# Substitutions in a minibinder against CysO-cysteine peptidase

The target was CysO-cysteine peptidase from Bacillota.

Target sequence: MTIRLTLAHYQEILAHALSVYPVEACGLLAGTRETNCARVRRVYPMTNVDRSPQHFTLDPKEQFTVLKDVRKNSYRLLGNFHSHPSTSARPSEEDKRLALDKEMSYLILSLADKTQPVLKCFSFKHGLMLEETLLIEEQVLKRELLAPICTEAFRNPFTN

Starting binder sequence: MTEEEFDALEIGDRVWVLASKLSGDEDDPRFLATVIGKGETYVEFVEGDEPIQINDAKYLEAVQ

This is the structural model for those sequences.
Amino acid sequence: MTIRLTLAHYQEILAHALSVYPVEACGLLAGTRETNCARVRRVYPMTNVDRSPQHFTLDPKEQFTVLKDVRKNSYRLLGNFHSHPSTSARPSEEDKRLALDKEMSYLILSLADKTQPVLKCFSFKHGLMLEETLLIEEQVLKRELLAPICTEAFRNPFTN
Amino acid sequence: MTEEEFDALEIGDRVWVLASKLSGDEDDPRFLATVIGKGETYVEFVEGDEPIQINDAKYLEAVQ
């Protein structure tokens, strides 16, 4: 499975993680599913009630509010994310125990080097957490692909 | 439900989730959910497709 998010979505995740550093940030991701692809439409930054740099628990009240919004917008819950303030973007043993839904994507943002954040995506398959393909789409590239195309853009000047 | 009942939950158990306590809206009806996982401090439930993690027995009621 490939999970796709925009640069803006990535920046939301990063900003949230930096704002609560050195506490583990957490939140939920919602959007649409296609054949072999999940596309993020909403990022839901959330409160880590553990207030811990080493583990996280989502607030049940916030979770309920998010799930209502997901249903209201006809999205699916795609997964969750959390940050590792001081370690790499590899799942901990607790992360592996908590990753029980094989249809969910688990994103981990490492801030071990705050100047070089690393975001990775994992899924739970066959009792193992496996790294999945994560694509961060630039908004400029996405706009160019989705905007109306000028007829001159259809004609390659080197081959016309 | 009691903390002892909460700690004793197992995968497959059915419970009432007290939506009014989660939303703050007294008119929100409780809903039936199934345990799908256990962590150290919370239990994960599902009512339909979307899971929720609940960390306090006060949000839950035993099915009688």
């Amino acid at each position: 499975m490939t999970i796709r998010l925009t640069l803006a979505h990535y920046q939301e995740i990063l900003a949230h993680a930096l704002s609560v550093y050195p506490v583990e940030a957490c939140g939920l991701l919602a959007g649409t599913r296609e054949t072999n692809c999940a596309r993020v439409r909403r990022v839901y930054p959330m409160t880590n009630v553990d207030r811990s740099p080493q583990h996280f628990t989502l607030d049940p009240k916030e979770q309920f509010t998010v799930l209502k919004d997901v249903r209201k917008n006809s999205y699916r819950l795609l997964g969750n994310f959390h940050s590792h303030p001081s370690t790499s973007a590899r799942p901990s043993e607790e992360d592996k125990r908590l990753a029980l839904d094989k249809e969910m994507s688990y994103l981990i943002l490492s801030l071990a080097d705050k100047t070089q954040p690393v975001l990775k995506c994992f899924s739970f398959k066959h009792g193992l957490m496996l790294e999945e393909t994560l694509l961060i789409e630039e908004q400029v590239l996405k706009r160019e692909l989705l905007a109306p195309i000028c007829t001159e853009a259809f004609r390659n000047p080197f081959t016309n | 439900m009691t903390e002892e009942e909460f700690d004793a939950l197992e995968i497959g158990d059915r419970v009432w989730v007290l939506a009014s306590k989660l939303s703050g809206d007294e008119d929100d009806p409780r809903f039936l959910a199934t345990v799908i996982g256990k962590g150290e401090t919370y239990v994960e439930f599902v009512e339909g497709d979307e899971p929720i993690q609940i960390n306090d027995a006060k949000y839950l009621e035993a099915v009688q």

All structures and effects on binding were computed, and none was tested by experiment.

Trial 1. I52Q was predicted to be deleterious relative to the starting design, which remained the template. The binder's Ile52, on strand 4, had rested against the target's Gln63 and Phe64, whereas the glutamine variant could not be placed reliably. A polar amide probably made a poor partner for the phenylalanine ring.

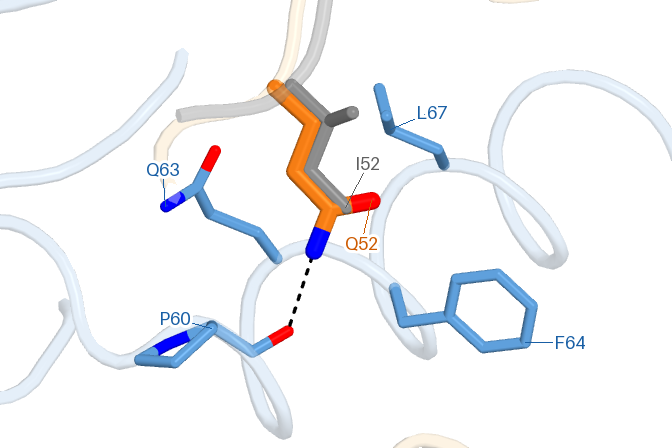
I52Q, with the old side chain in gray, the new one in orange, and target residues Pro60, Gln63, Phe64 and Leu67 in blue. Throughout, dashed lines are the polar contacts of just the one model drawn; only those that persist from model to model count as bonds in the text.

Trial 2. G39I was expected to enhance affinity and became the template. The binder's Gly39, in a loop, had only grazed the target's Leu98. Isoleucine lay against target residues Arg97, Leu98 and Leu100, and the binder's Glu50 gained packing with the target's Arg76. Giving this position a side chain to meet Leu98 may have helped.

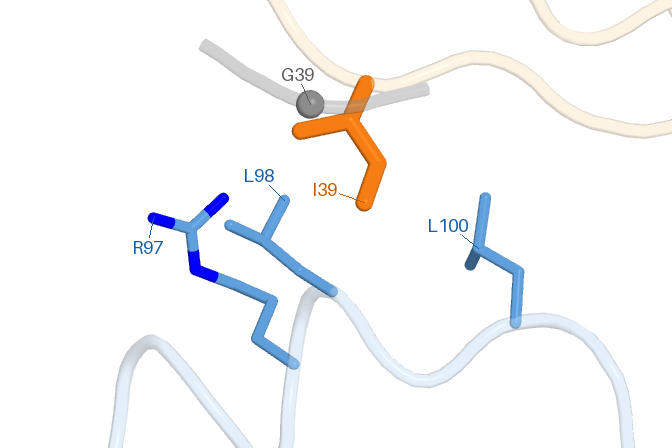
G39I with target residues Arg97, Leu98 and Leu100.

Trial 3. N55V gave a far poorer predicted binder and was set aside. The binder's loop residue Asn55 had sat against the target's Pro60, but with valine no dependable complex emerged. Valine branches close to the backbone and may have distorted the loop.

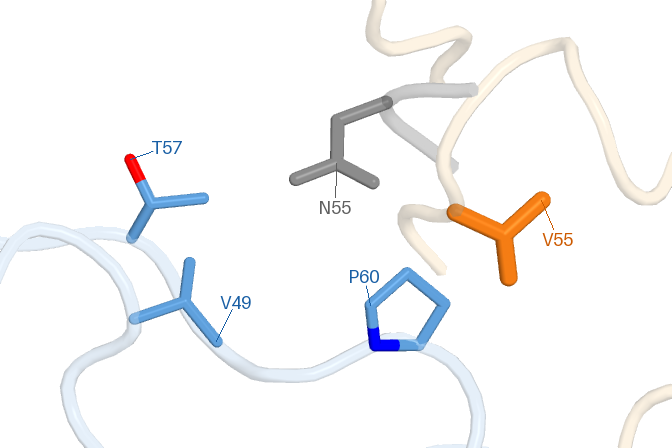
N55V laid onto the template's pose, with target residues Val49, Thr57 and Pro60.

Trial 4. A19W with I52M greatly underperformed the template in silico, and neither was kept. The binder's Ala19, on helix 2, and Ile52 had both touched the target's Phe64, with Ile52 also reaching Gln63 and Leu67. The variant's placement was uncertain. Tryptophan may have crowded the ring, or flexible methionine may have fitted less snugly.

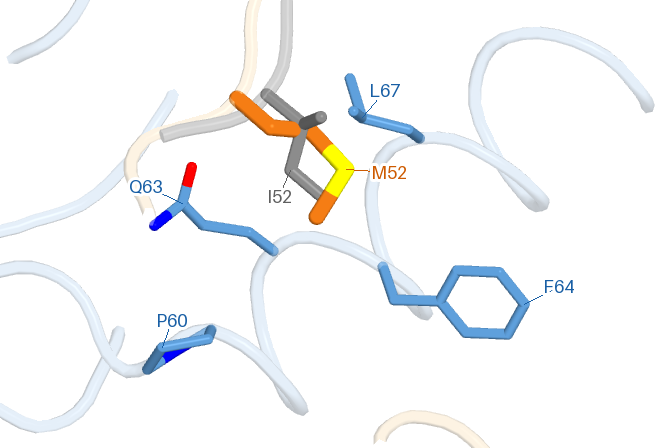
I52M with target residues Gln63, Phe64 and Leu67.

Trial 5. I36K was predicted to be neutral, so the template stood. The binder's Ile36, on strand 2, had made no consistent target contact. Lysine formed a salt bridge with the target's Asp101, while the binder's Ile39 lost its contact with the target's Arg97. The two changes may have offset each other.

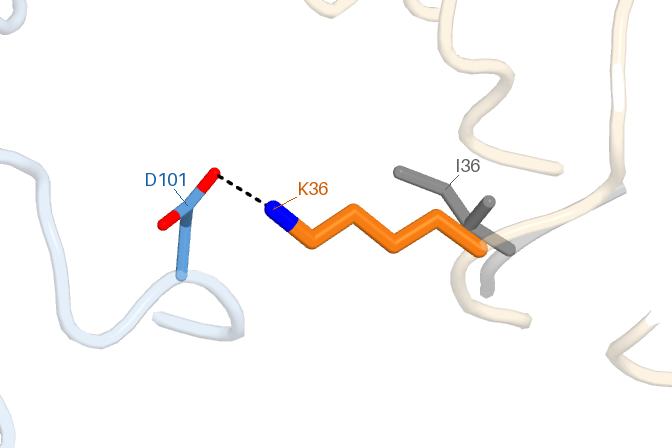
I36K with target residue Asp101.

Trial 6. N55D was expected to reduce affinity sharply and was dropped. The binder's Asn55 had met the target's Pro60, but the variant had no well-defined binding mode. Aspartate is nearly the same shape as asparagine, which suggested that the added charge or the lost hydrogen-bond donor mattered.

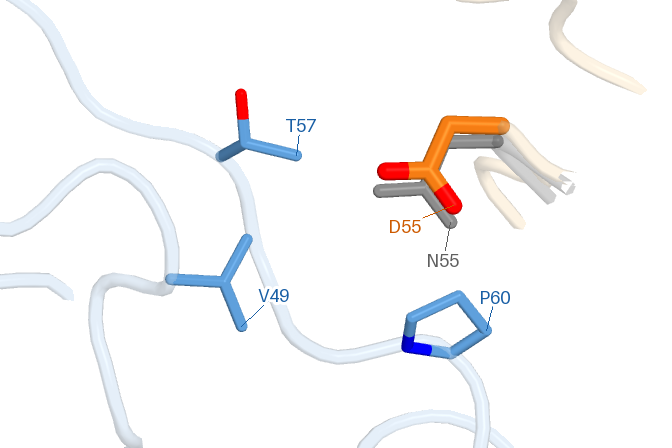
N55D with target residues Val49, Thr57 and Pro60.

Trial 7. E47R with N55E was predicted to be strongly deleterious, leaving the template unchanged. The binder's Glu47, on strand 3, had formed a salt bridge with the target's Arg71, and its Asn55 had touched the target's Pro60. No reliable complex was obtained. Repulsion between arginines was plausible, although losing Asn55 might have sufficed.

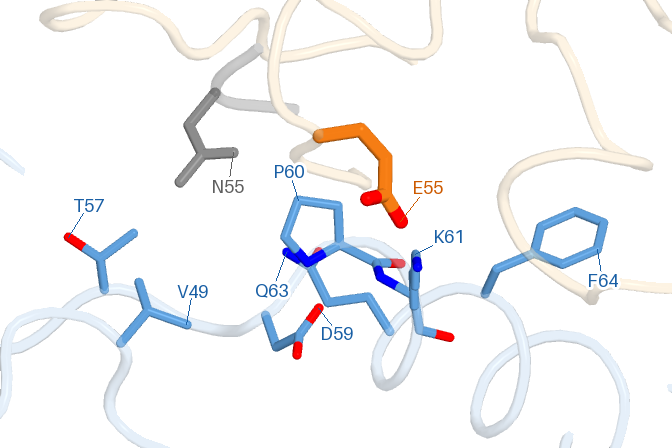
N55E laid onto the template's pose, with target residues Thr57, Asp59 and Pro60.

Trial 8. Q53S produced a much poorer predicted binder and was discarded. The binder's Gln53, on strand 4, had hydrogen-bonded through its backbone to the target's Gln63. Serine offers the same backbone groups, so that contact did not explain why the variant lacked a settled position.

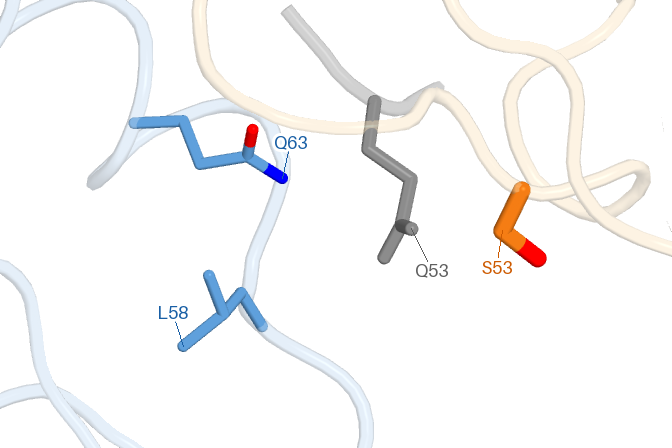
Q53S laid onto the template's pose, with target residues Leu58 and Gln63.

Trial 9. L22I underperformed by a wide margin in silico and was not kept. The binder's Leu22, on helix 2, had lain across the target's Pro60 and Phe64, yet its isomer could not be positioned with confidence. Both are hydrophobic, so shape or isoleucine's weaker preference for helices probably made the difference.

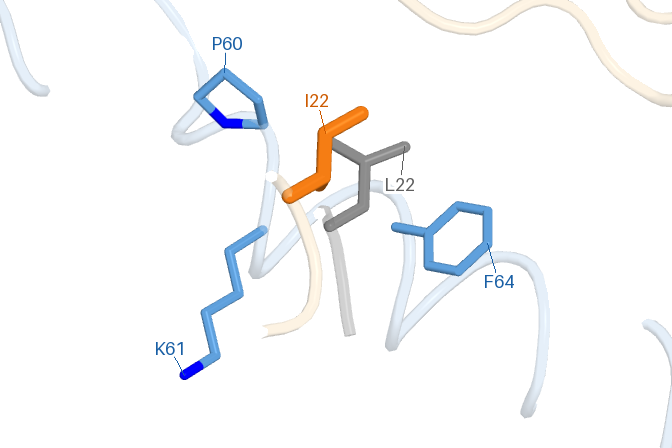
L22I with target residues Pro60, Lys61 and Phe64.

Trial 10. A19I with E44A was expected to reduce affinity greatly, and the template stayed. The binder's Ala19 had touched the target's Phe64, and its Glu44, on strand 3, the target's Leu100. The variant's binding mode was unresolved. Crowding at position 19 would also fit trial 4, but neither trial isolated that substitution.

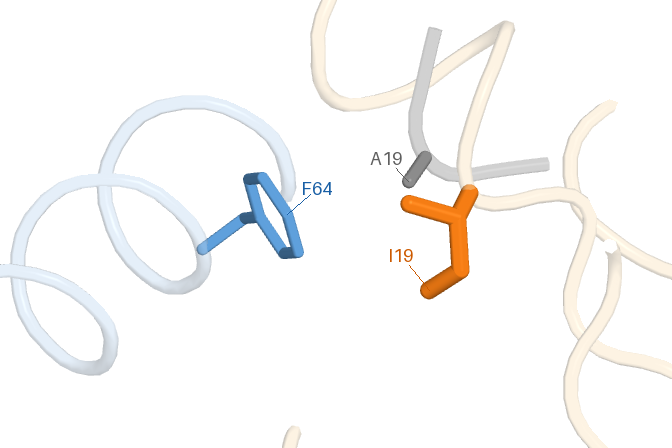
A19I with target residue Phe64.

Trial 11. S23R with Y59S made a far poorer predicted binder and was rejected. The binder's Ser23, on helix 2, had bordered the target's Phe64, while its loop residue Tyr59 had covered the target's Pro60 and Lys61. No trustworthy arrangement remained. Arginine's bulk, the missing aromatic ring, or both could have been responsible.

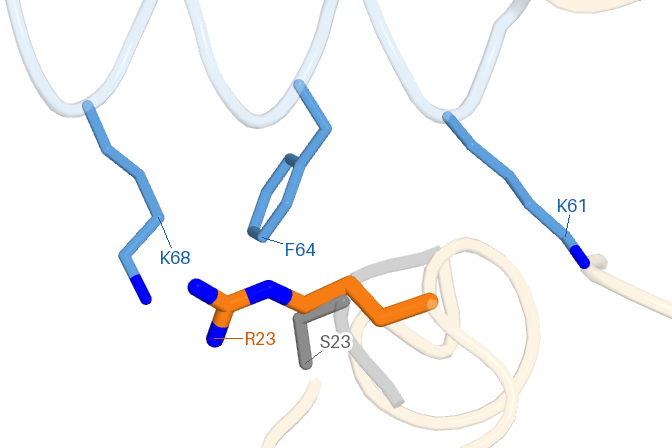
S23R laid onto the template's pose, with target residues Lys61, Phe64 and Lys68.

Trial 12. E3Q with E50D roughly matched the template in silico and was not carried forward. Binder position 3, on helix 1, had no lasting target contact in either form. On strand 4, the binder's Asp50 gave up glutamate's packing against the target's Leu67 and Arg76. It retained the salt bridge to Arg76, the contact with Leu77 and the hydrogen bond to that residue's backbone, which apparently sufficed.

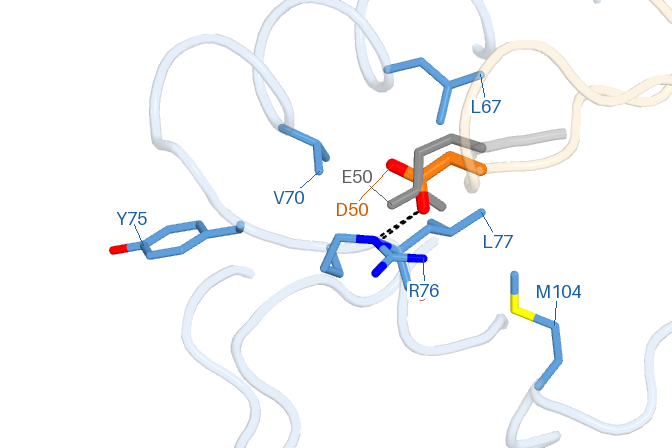
E50D with target residues Leu67, Arg76 and Leu77.

Trial 13. Q53N was predicted to be highly deleterious and was dropped. The binder's Gln53 had made its backbone hydrogen bond to the target's Gln63, whereas the variant's placement was doubtful. Asparagine keeps the amide but is one carbon shorter, hinting that reach mattered.

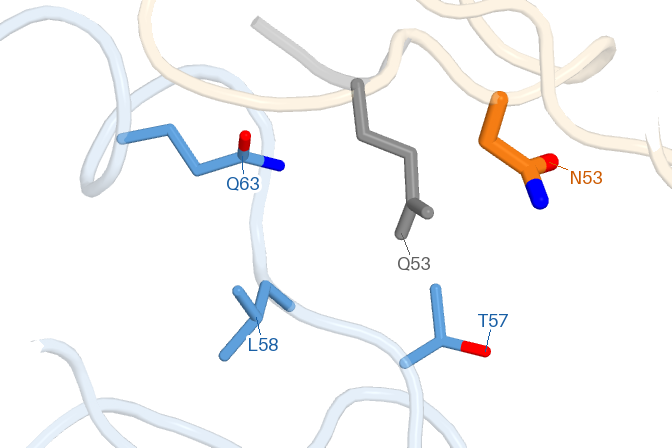
Q53N laid onto the template's pose, with target residues Thr57, Leu58 and Gln63.

Trial 14. Q53D was expected to reduce affinity severely, and the template kept Gln53. Without a dependable complex, the backbone bond to the target's Gln63 could not be assessed. Serine, asparagine and aspartate are all shorter than glutamine, so length offered a more consistent explanation than charge.

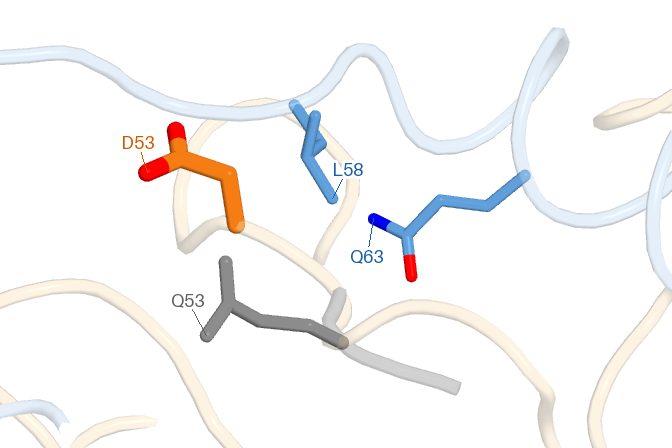
Q53D laid onto the template's pose, with target residues Leu58 and Gln63.

Trial 15. E50W heavily underperformed in silico and was discarded. The binder's Glu50 had nestled among the target's Leu67, Arg76 and Leu77, pairing with the arginine and hydrogen-bonding to the Leu77 backbone. The variant found no clear position, perhaps because the indole was too large and could not replace those polar interactions.

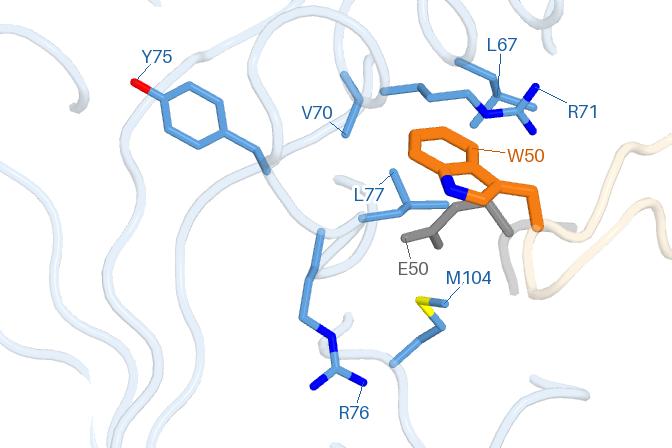
E50W with target residues Leu67, Arg76 and Leu77.

Trial 16. V15A with I39V gave a better predicted binder, which became the template. Binder position 15, on strand 1, had no regular target contact before or after. The binder's Val39 kept the target's Leu98 but released Arg97 and Leu100. Elsewhere, the binder's Ile36 gained contact with the target's Asp101, and its Glu50 stopped packing against the target's Arg76. These shifts did not clearly explain the gain, and neither substitution could be credited alone.

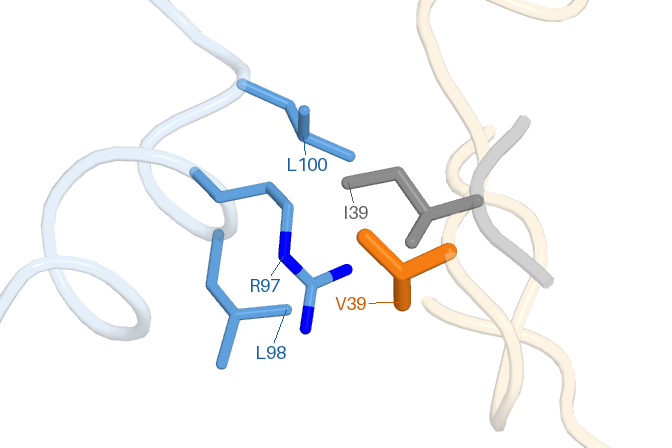
I39V with target residues Arg97, Leu98 and Leu100.

Trial 17. E3Q with E50N was predicted to be beneficial, and both entered the template. The binder's Gln3 made no consistent target contact. Its Asn50 still touched the target's Leu67 and hydrogen-bonded to the Leu77 backbone, but lost the Leu77 packing and glutamate's salt bridge, by then with Arg71. The binder's Leu22 gained contact with the target's Lys61, and its Glu40 a salt bridge with the target's Arg97. Since E3Q also appeared in the neutral trial 12, asparagine seemed the likelier contributor, though the templates differed.

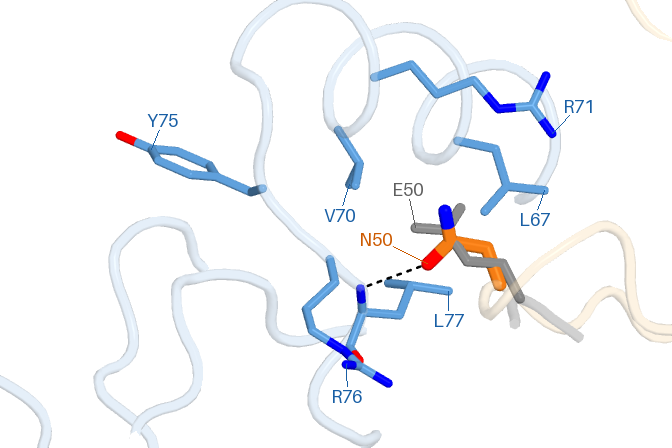
E50N with target residues Leu67, Arg71, Arg76 and Leu77.

Trial 18. E47N was expected to leave affinity about the same and was not adopted. The binder's Glu47 had paired with the target's Arg71, whereas asparagine found no steady partner. That salt bridge probably contributed little, as is common when water competes for the charges.

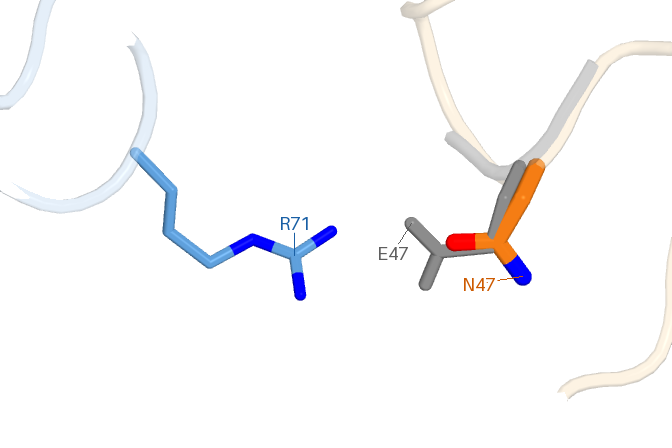
E47N with target residue Arg71.

Trial 19. V39S outperformed the template in silico and was kept. The binder's Val39 had by then touched the target's Leu98 and Leu100, and serine retained only Leu98. The target's Thr57 gained a hydrogen bond from the binder's Thr41 and packing from the binder's Tyr42, while the binder's Ile36 moved from the target's Asp101 to Leu100. The binder's Glu40 lost its salt bridge to the target's Arg97, and its Tyr42 a hydrogen bond to the target's Leu98 backbone. A small polar residue may have let the loop settle toward Thr57.

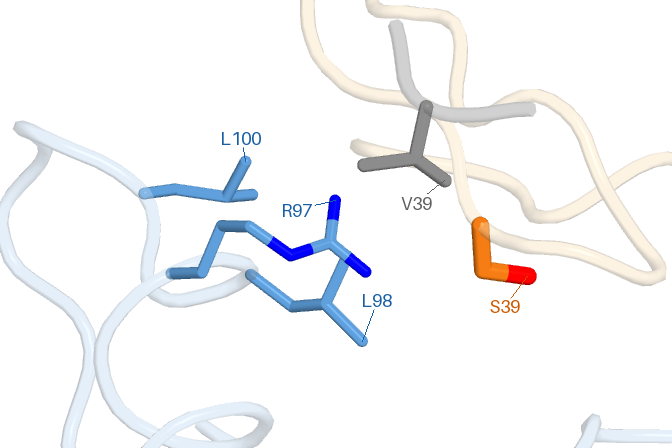
V39S with target residues Arg97, Leu98 and Leu100.

The best design overall came from trial 19. It differed from the start by E3Q, V15A, G39S and E50N and was a far better predicted binder, with a confidently modeled interface.

Final binder sequence: MTQEEFDALEIGDRAWVLASKLSGDEDDPRFLATVIGKSETYVEFVEGDNPIQINDAKYLEAVQ

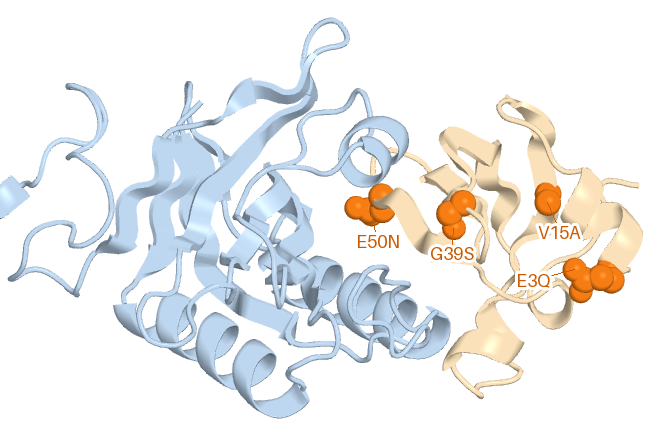
The final complex, with the target in pale blue, the binder in pale orange, and side chains that differ from the start as orange spheres.

The predictions favored a close fit around the target's Pro60 and Phe64, supplied by the binder's Ala19, Leu22, Ser23, Phe31, Ile52, Asn55 and Tyr59, although Ile52 touched only the neighboring Gln63 in the final model. Single substitutions supported leucine at 22, hydrophobic isoleucine at 52 and asparagine at 55. The case for small residues at 19 and 23 and an aromatic ring at 59 rested on paired substitutions. Glutamine was preferred at binder position 53, where it finally lay against the target's Leu58 and hydrogen-bonded to its backbone.

Elsewhere, the predictions favored modest, uncharged polar side chains on the binder: serine at 39 against the target's Leu98 and, less certainly, asparagine at 50 against the target's Leu67. Adding a salt bridge at binder position 36 or removing one at 47 made little predicted difference. The binder changes to avoid were reshaping Leu22, making Ile52 polar, shortening Gln53, placing valine or an acid at 55, and putting a bulky ring at 50.